Interviewer: How does an antibody grip a patch of leucines, valines and methionines while accommodating the charged side chains around it? That is the problem posed by this site on the acyl carrier protein of Nocardia tengchongensis.

The target sequence is: MIAESVAAETVTRHLGAVLGIDPAAIDPGAALVALPGAESLRLMESLVRIEDELGVELIAQDEQLLMVRTVGDLVGLVVRTGAPA

The starting antibody Fv is: VH: QVQLVQSGAEVKKPGASVKVSCKASGYSDDPYVIHWVRQAPGQGLEWMGTIIPHLGYTNYAQKFQGRVSMTRDTSTSTVYMELSSLRYEDTAVYYCARYDFYPVPDSPFFVTIKNDYWGQGTLVTVSS VL: QSVLTQPASVSGSPGQSITISCTGTSSDIGDRYYVSWYQQHPGKAPKLMIYEDSKRPSGVSSRFSGSKSGNTASLTISGLQAEDEADYYCFSQRIFSGLVFGGGTKLTVL

Predicted starting complex, target first:
């Protein structure tokens, strides 16, 4: 399991970098599609960057990824996917 | 209209490698993935792997891990599939298929496929 | 790699209706994965006949209909015609983690 604080920091940093927004301004309750500059390729790019940095597989988690709506949902997925051993 | 044109048929010996190209022509702004799918004579469709050309992200079927490589050249709108250590059972028609994806409301990662484009297929024959 | 289960063959007479089933697990189909159907004539690339479980692309005859219930999808062809003789594949829409195909069904029109 990846610590939630590490997951949250990493997610918001890559979303901010890819979307061109301040990571500190990203609300955990915000809908990903509602973030300024959000579009499908940019959101996918954020996933690739998070995967590369943390060594997790997000895109291959199709069923769970399909349930993600908010920034906090994505953080939760990173925490769970950074599991075990 | 997006059209996919693949490289021509190839005959290879066991142990060799083959590299099949898939060039897109026509215009589309839609985000997309390219799947490589093969079909052995008299058999069904078999997924080999996927590339997201804009990102360079690849995901390979476990059966082909270590033998398959998918790359792209964005300047020519071309993707490539290379299969190494060829065996007789790799004789098949190899297709590239482009799937445009559209995000649905309220789901940033749930997408639907309304359009697909298939290349004409490339016959690769492995024989001694 | 998962394979969706289809009957190996089905047959029907001109004018009849036939249904081809496609069964997987909840991980392959379920509520969230759309099923598509492809028609393939010999020597040709597959042609999309149904997407999003039941929608037809422009230019596909209304004789082709799709449905999904639980982990089973169905393709129904009504008013069977000789040109409908082909192989039919179901496909579970997994865009980023790969494609899950059925094994294919050969339709014979007698």
């Amino acid at each position: 399991m990846i610590a939630e604080s590490v997951a949250a920091e990493t997610v918001t940093r890559h979303l901010g970098a890819v979307l061109g927004i301040d990571p500190a301004a990203i609300d955990p309750g915000a809908a990903l599609v509602a973030l300024p500059g959000a579009e499908s390729l940019r959101l996918m790019e954020s996933l690739v960057r998070i995967e590369d940095e943390l060594g997790v597989e997000l895109i291959a988690q199709d069923e769970q990824l399909l349930m993600v709506r908010t920034v906090g949902d994505l953080v939760g997925l990173v925490v769970r996917t950074g599991a075990p051993a | 209209q997006v059209q996919l044109v693949q490289s021509g048929a190839e005959v290879k010996k066991p142990g060799a490698s083959v590299k099949v190209s898939c060039k897109a022509s026509g215009y589309s702004d839609d985000p997309y993935v390219i799947h490589w799918v093969r079909q052995a004579p008299g058999q069904g469709l078999e997924w080999m792997g996927t590339i997201i050309p804009h990102l360079g992200y690849t995901n390979y079927a476990q059966k082909f891990q270590g033998r398959v490589s998918m790359t792209r050249d964005t300047s020519t709108s071309t993707v490539y599939m290379e299969l190494s250590s060829l065996r007789y059972e790799d004789t098949a028609v190899y297709y590239c298929a482009r799937y445009d994806f559209y995000p649905v409301p309220d789901s940033p990662f749930f997408v639907t496929i309304k359009n697909d484009y298939w290349g004409q297929g490339t016959l690769v024959t492995v024989s001694s | 790699q998962s394979v969706l289960t289809q009957p190996a063959s089905v047959s029907g007479s001109p004018g009849q209706s036939i249904t081809i089933s496609c069964t997987g697990t909840s991980s392959d189909i379920g509520d969230r994965y759309y099923v598509s159907w492809y028609q393939q004539h010999p020597g040709k690339a597959p042609k999309l006949m149904i997407y999003e479980d039941s929608k037809r692309p422009s230019g596909v005859s209304s004789r082709f209909s799709g449905s999904k219930s639980g982990n089973t999808a169905s393709l129904t062809i009504s008013g069977l015609q000789a040109e409908d003789e082909a192989d039919y594949y179901c496909f579970s829409q997994r865009i980023f983690s790969g494609l899950v195909f059925g094994g294919g069904t050969k339709l014979t029109v007698l």

Designer: Every structure here is computed, and every verdict on binding comes from prediction rather than measurement. Binder residues are marked HC for heavy chain or LC for light chain, numbered sequentially along each; unmarked residues are the target's.

At the start, HC Phe109 in CDR-H3 sits in a pocket formed by target Leu32, Leu43, Met44, Leu47, Leu65 and Val68. CDR-H1 and CDR-H2 meet Leu41, while the light chain faces acidic Asp62 and Glu63.

Interviewer: Is binding diminished in the HC aspartate 106 to tyrosine variant?

Designer: No, predicted binding is undiminished. This CDR-H3 aspartate hydrogen-bonds to target Arg69 through its backbone, whereas tyrosine only grazes that arginine. The bond seems dispensable, and the parent sequence, the best so far, stays as it is.

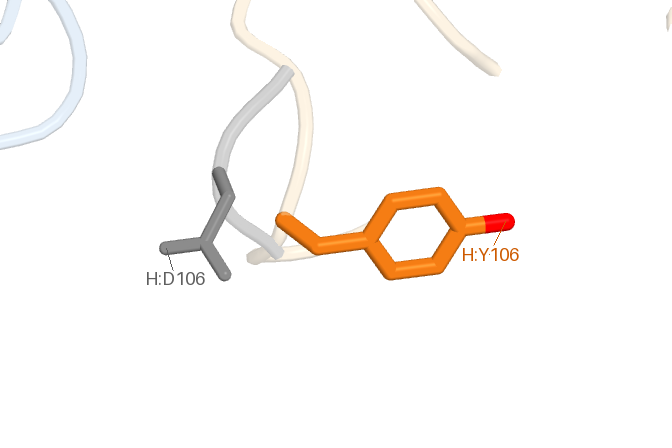
HC aspartate 106 to tyrosine, with the old side chain gray and the new one orange; target residues, blue in close-ups, are too distant to appear here. In every panel, a dashed line is a polar contact in that particular model; a bond that most other predictions lack is treated as absent in the text.

Interviewer: What does LC serine 97 to arginine do to affinity?

Designer: Nothing meaningful; modelled affinity holds steady. In CDR-L3, a hydrogen bond to target Asp62 becomes a salt bridge. The cost of desolvating and ordering arginine may cancel the attraction. Serine stays.

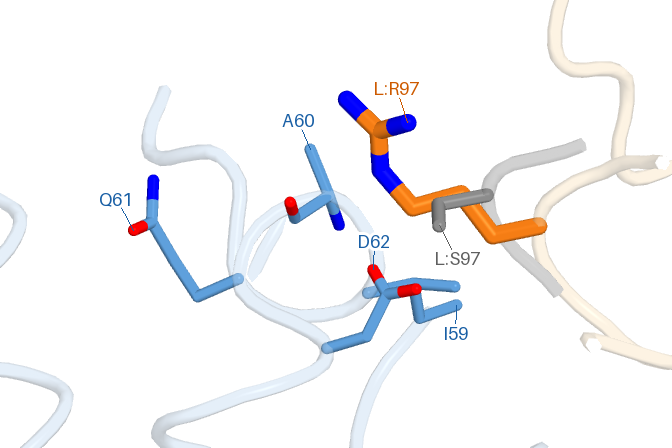
LC serine 97 to arginine, with target Ile59, Ala60, Gln61 and Asp62.

Interviewer: Would HC phenylalanine 109 to histidine make the binder better?

Designer: Probably not; it looks far worse. Phenylalanine fills the hydrophobic pocket, but the histidine variant cannot be placed reliably on the target. A smaller, polar ring presumably suits those greasy walls poorly. Phenylalanine stays.

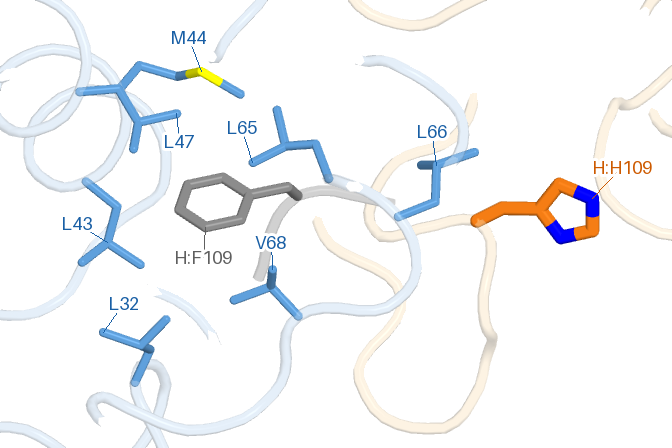
HC phenylalanine 109 to histidine, laid onto the parent's pose, among target Leu32, Leu43, Leu47, Leu65 and Val68.

Interviewer: How does HC serine 107 to isoleucine change affinity?

Designer: The prediction is that it rises. Serine only brushes target Val33, Leu66 and Arg69, while isoleucine rests against Arg69, plausibly covering the nonpolar part of that side chain. Elsewhere, the light chain gains hydrogen bonds to Asp62 and Glu63, and HC Asp106 loses its bond to Arg69, so the effect may not be purely local. This becomes the parent sequence.

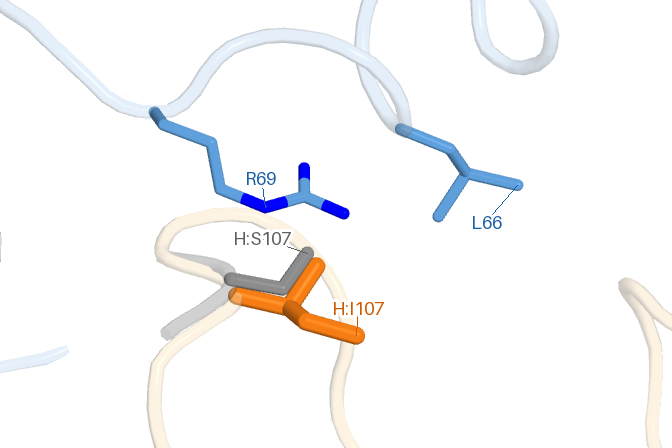
HC serine 107 to isoleucine, beside target Leu66 and Arg69.

Interviewer: Take HC phenylalanine 109 to lysine, HC valine 111 to threonine, LC serine 26 to asparagine and LC arginine 32 to lysine together. Is binding diminished?

Designer: Yes, predicted binding is greatly diminished. HC Lys109 has no stable hold on the pocket, and the binder shifts. HC Thr111 and LC Asn26 lose what were only glancing contacts, while LC Lys32 preserves a salt bridge to target Glu63. The cost of burying a charge makes HC Lys109 my suspect, though this variant doesn't isolate it. None is kept.

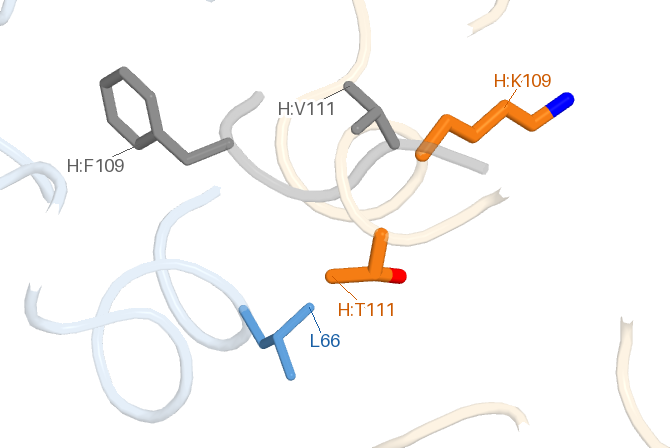
HC phenylalanine 109 to lysine and HC valine 111 to threonine, with target Leu66 and the old binder laid onto the new pose.

Interviewer: What does HC phenylalanine 109 to leucine do to affinity?

Designer: It lowers computed affinity sharply. Leucine occupies the pocket and picks up Met44, but no longer reaches Leu32. Hydrophobicity alone seems insufficient; the ring's size and flat shape probably matter too. The parent sequence stands.

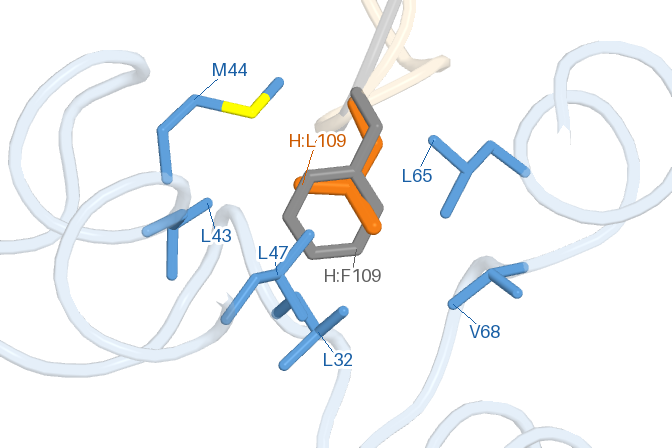
HC phenylalanine 109 to leucine, among target Leu32, Leu43, Met44, Leu47, Leu65 and Val68.

Interviewer: Would HC phenylalanine 110 to isoleucine make the binder better?

Designer: Probably not; it looks worse. Both residues lie against target Leu66, so that contact doesn't explain it. HC Phe101 loses touch with Leu41, which may mean that branching so near the backbone disturbs CDR-H3. The mutation is dropped.

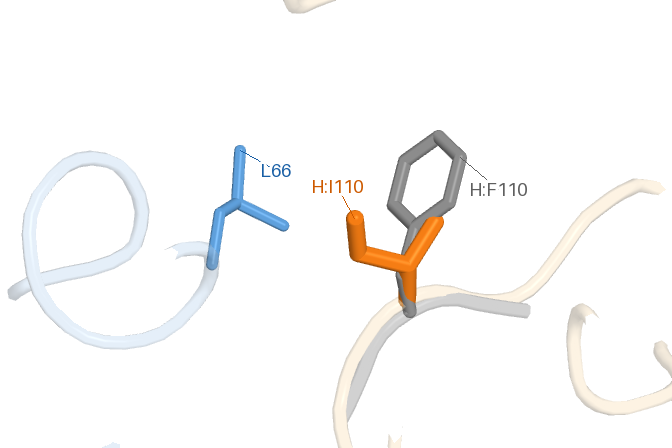
HC phenylalanine 110 to isoleucine, beside target Leu66.

Interviewer: How does affinity change with HC leucine 55 to threonine, HC tyrosine 57 to arginine, HC isoleucine 107 to valine and HC phenylalanine 109 to tyrosine?

Designer: It is expected to fall steeply. In CDR-H2, HC Thr55 gives up target Met44 and Glu45, and HC Arg57 trades Ile59 for a salt bridge to Glu51. HC Val107 keeps Arg69 and adds Leu66, while HC Tyr109 retains the pocket contacts but brings a hydroxyl to them. Lost nonpolar contact and buried polarity could both contribute. None carries forward.

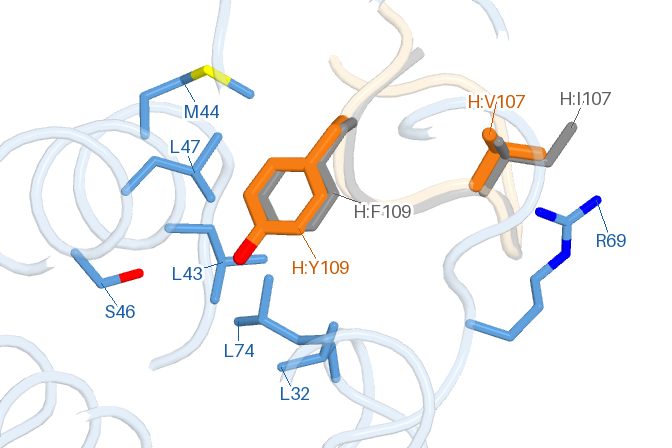
HC phenylalanine 109 to tyrosine and HC isoleucine 107 to valine, with target residues including Leu32, Leu43, Leu47 and Arg69.

Interviewer: Is binding diminished in the HC phenylalanine 110 to lysine variant?

Designer: No, it is predicted to be enhanced. Lysine meets target Leu66 just as phenylalanine does, so the contacts leave the gain unexplained. Perhaps its flexible, unbranched chain fits where isoleucine's doesn't, while its charge complements an acidic target. This becomes the parent sequence.

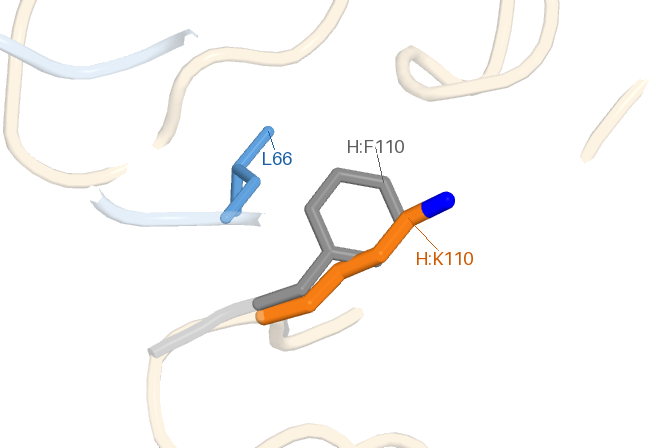
HC phenylalanine 110 to lysine, beside target Leu66.

Interviewer: What does HC valine 104 to isoleucine do to affinity?

Designer: Nothing meaningful in the prediction. Neither residue makes lasting contact from this part of CDR-H3, so the extra carbon presumably has nothing to cover. Valine stays.

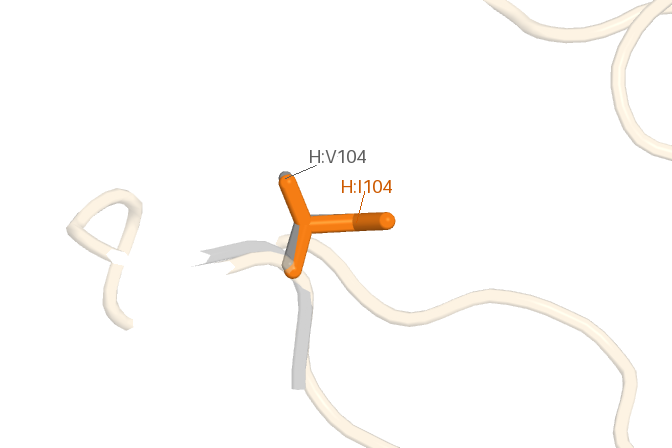
HC valine 104 to isoleucine, with no target residue close enough to draw.

Interviewer: Would HC proline 31 to phenylalanine make the binder better?

Designer: Probably not; it looks worse. Proline in CDR-H1 touches target Leu41, and phenylalanine extends to Ser40 and Met44 as well. Across the interface, however, LC Tyr33 loses its hydrogen bond to Asp62. The added bulk may unsettle the overall fit, and proline stays.

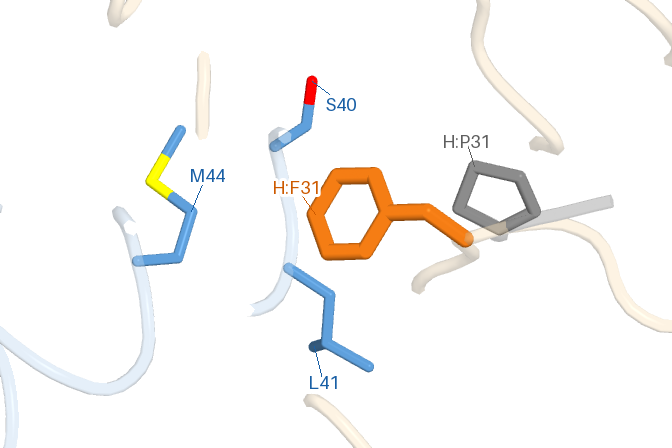
HC proline 31 to phenylalanine, with target Ser40, Leu41 and Met44.

Interviewer: How does affinity change with HC tyrosine 102 to valine, HC aspartate 106 to glycine, HC isoleucine 107 to asparagine and LC arginine 94 to tyrosine?

Designer: Modelled affinity rises. In CDR-L3, LC Tyr94 replaces a salt bridge to target Asp62 with a ring lying against Asp62, Leu65 and Leu66. HC Asn107 exchanges contact with Arg69 for a hydrogen bond to the Leu66 backbone. HC position 102 remains out of steady contact, and HC position 106 still just skims Val33 and Arg69. Wider hydrophobic coverage and the new bond are both plausible causes, but neither is isolated. All four mutations enter the parent sequence.

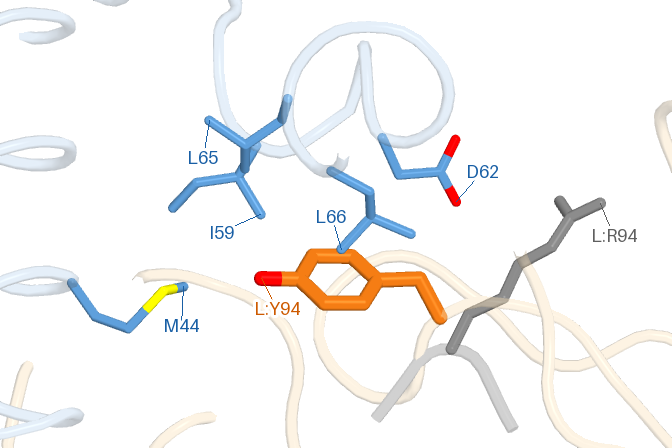
LC arginine 94 to tyrosine, with target Met44, Ile59, Asp62, Leu65 and Leu66.

Interviewer: Is binding diminished in the HC proline 31 to asparagine variant?

Designer: No, computed binding is about the same. Asparagine scarcely reaches target Leu41, so proline's contact there seems to contribute little. The position apparently accepts a small polar residue more readily than a bulky ring. The parent sequence keeps proline.

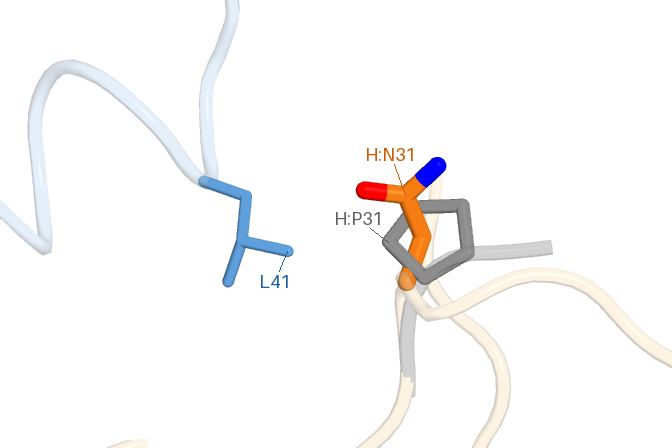
HC proline 31 to asparagine, beside target Leu41.

Interviewer: What do HC proline 108 to serine, LC serine 27 to leucine, LC tyrosine 33 to threonine and LC tyrosine 94 to glutamine do to affinity?

Designer: They lower predicted affinity greatly. HC Ser108 gains a hydrogen bond to the target's Val68 backbone but lets go of Val33 and Arg69. LC Thr33 loses tyrosine's contact with Leu66 and its hydrogen bonds to Asp62 and the Glu63 backbone. LC Gln94 keeps only Asp62, and LC position 27 stays marginal. Removing these rings probably uncovers too much nonpolar surface, although their shares can't be separated. None is kept.

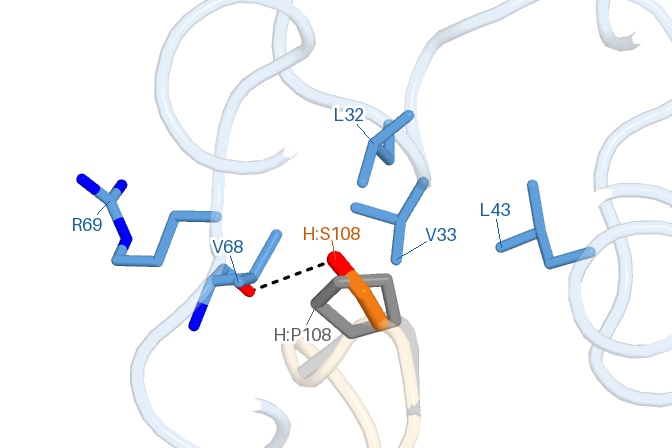
HC proline 108 to serine, with target Leu32, Val33, Leu43, Val68 and Arg69.

Interviewer: Would HC phenylalanine 109 to valine, HC lysine 110 to leucine, LC glutamine 93 to arginine and LC tyrosine 94 to glutamate make the binder better?

Designer: Probably not; it looks far worse. HC Val109 reaches only Leu65 in the pocket, and LC Glu94 abandons Leu65 and Leu66 while putting a negative charge near Asp62. HC Leu110 still meets Leu66, and LC Arg93 turns a faint contact with Asp62 into a salt bridge. That bridge apparently cannot offset the other changes, and the parent sequence stands.

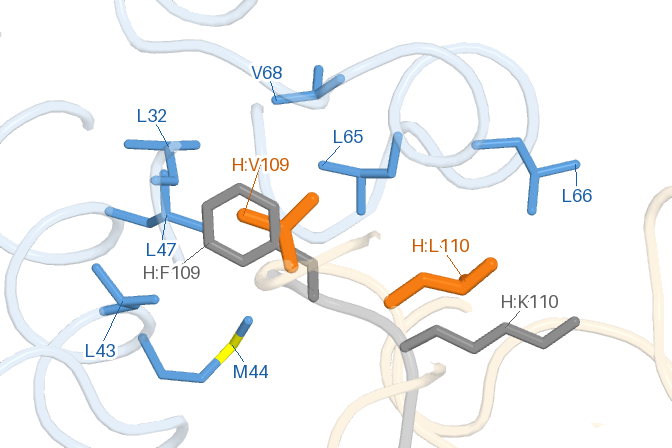
HC phenylalanine 109 to valine and HC lysine 110 to leucine, with target residues including Leu32, Leu43, Leu65 and Leu66.

Interviewer: How does HC phenylalanine 109 to tyrosine, on its own, change affinity?

Designer: It is predicted to drop a long way. The binder adopts another pose, with tyrosine outside the pocket against target Gln64 and Arg80. In the earlier combination tyrosine stays inside, yet that variant also fares badly. Both results fit the inference that a hydroxyl is costly to bury here. Phenylalanine stays.

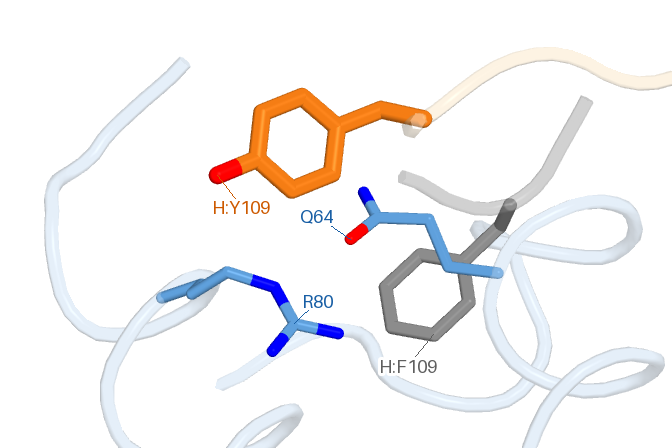
HC phenylalanine 109 to tyrosine, with target Gln64 and Arg80 and the old binder laid onto the new pose.

Interviewer: Is binding diminished with LC serine 27 to asparagine, LC arginine 32 to phenylalanine, LC tyrosine 33 to arginine and LC phenylalanine 96 to tyrosine?

Designer: Yes, modelled binding is diminished. In CDR-L1, LC Phe32 touches target Glu63 and Met67 but forfeits the salt bridge to Glu63, while LC Arg33 forms one with Asp62. Both positions lose Leu66 and their hydrogen bonds to the Glu63 backbone. LC Asn27 remains peripheral, and LC Tyr96 keeps Met44. The new charge pair seems a poor exchange for that network, so none is kept.

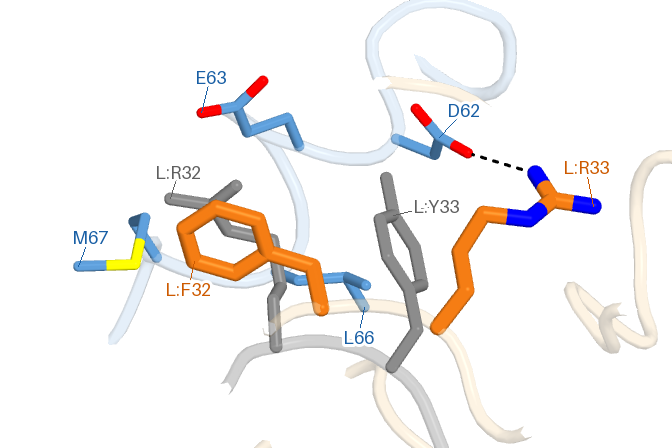
LC arginine 32 to phenylalanine and LC tyrosine 33 to arginine, with target Asp62, Glu63, Leu66 and Met67.

Interviewer: Which design comes out best overall?

Designer: The current parent sequence, which is predicted to bind far better than the start, with a confidently modelled interface. It carries HC tyrosine 102 to valine, HC aspartate 106 to glycine, HC serine 107 to asparagine by way of isoleucine, HC phenylalanine 110 to lysine and LC arginine 94 to tyrosine.

Its sequence is: VH: QVQLVQSGAEVKKPGASVKVSCKASGYSDDPYVIHWVRQAPGQGLEWMGTIIPHLGYTNYAQKFQGRVSMTRDTSTSTVYMELSSLRYEDTAVYYCARYDFVPVPGNPFKVTIKNDYWGQGTLVTVSS VL: QSVLTQPASVSGSPGQSITISCTGTSSDIGDRYYVSWYQQHPGKAPKLMIYEDSKRPSGVSSRFSGSKSGNTASLTISGLQAEDEADYYCFSQYIFSGLVFGGGTKLTVL

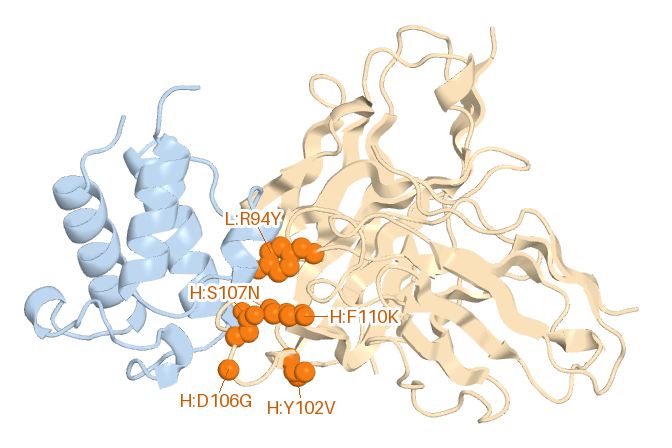
The whole final complex, with the target pale blue, the binder pale orange and side chains that differ from the start as orange spheres.

Interviewer: So what does this target want from a binder?

Designer: Above all, the predictions favor a flat, nonpolar ring, HC Phe109, in the pocket of Leu32, Leu43, Leu47, Leu65 and Val68, with HC Pro108 alongside. Next to target Leu66, they prefer lysine at HC position 110 to phenylalanine, and phenylalanine to isoleucine.

Around the pocket, they favor side chains that cover nonpolar surface, form hydrogen bonds or do both, though that evidence comes from grouped mutations. LC Tyr33 and LC Tyr94 span Asp62 and Leu66, LC Arg32 pairs with Glu63, HC Asn107 bonds to the Leu66 backbone, and HC Leu55 and HC Tyr57 cover Met44, Val48 and Ile59.

The predictions argue against smaller or more polar residues at HC position 109, a bulky ring at HC position 31, and giving up hydrophobic contact for a salt bridge.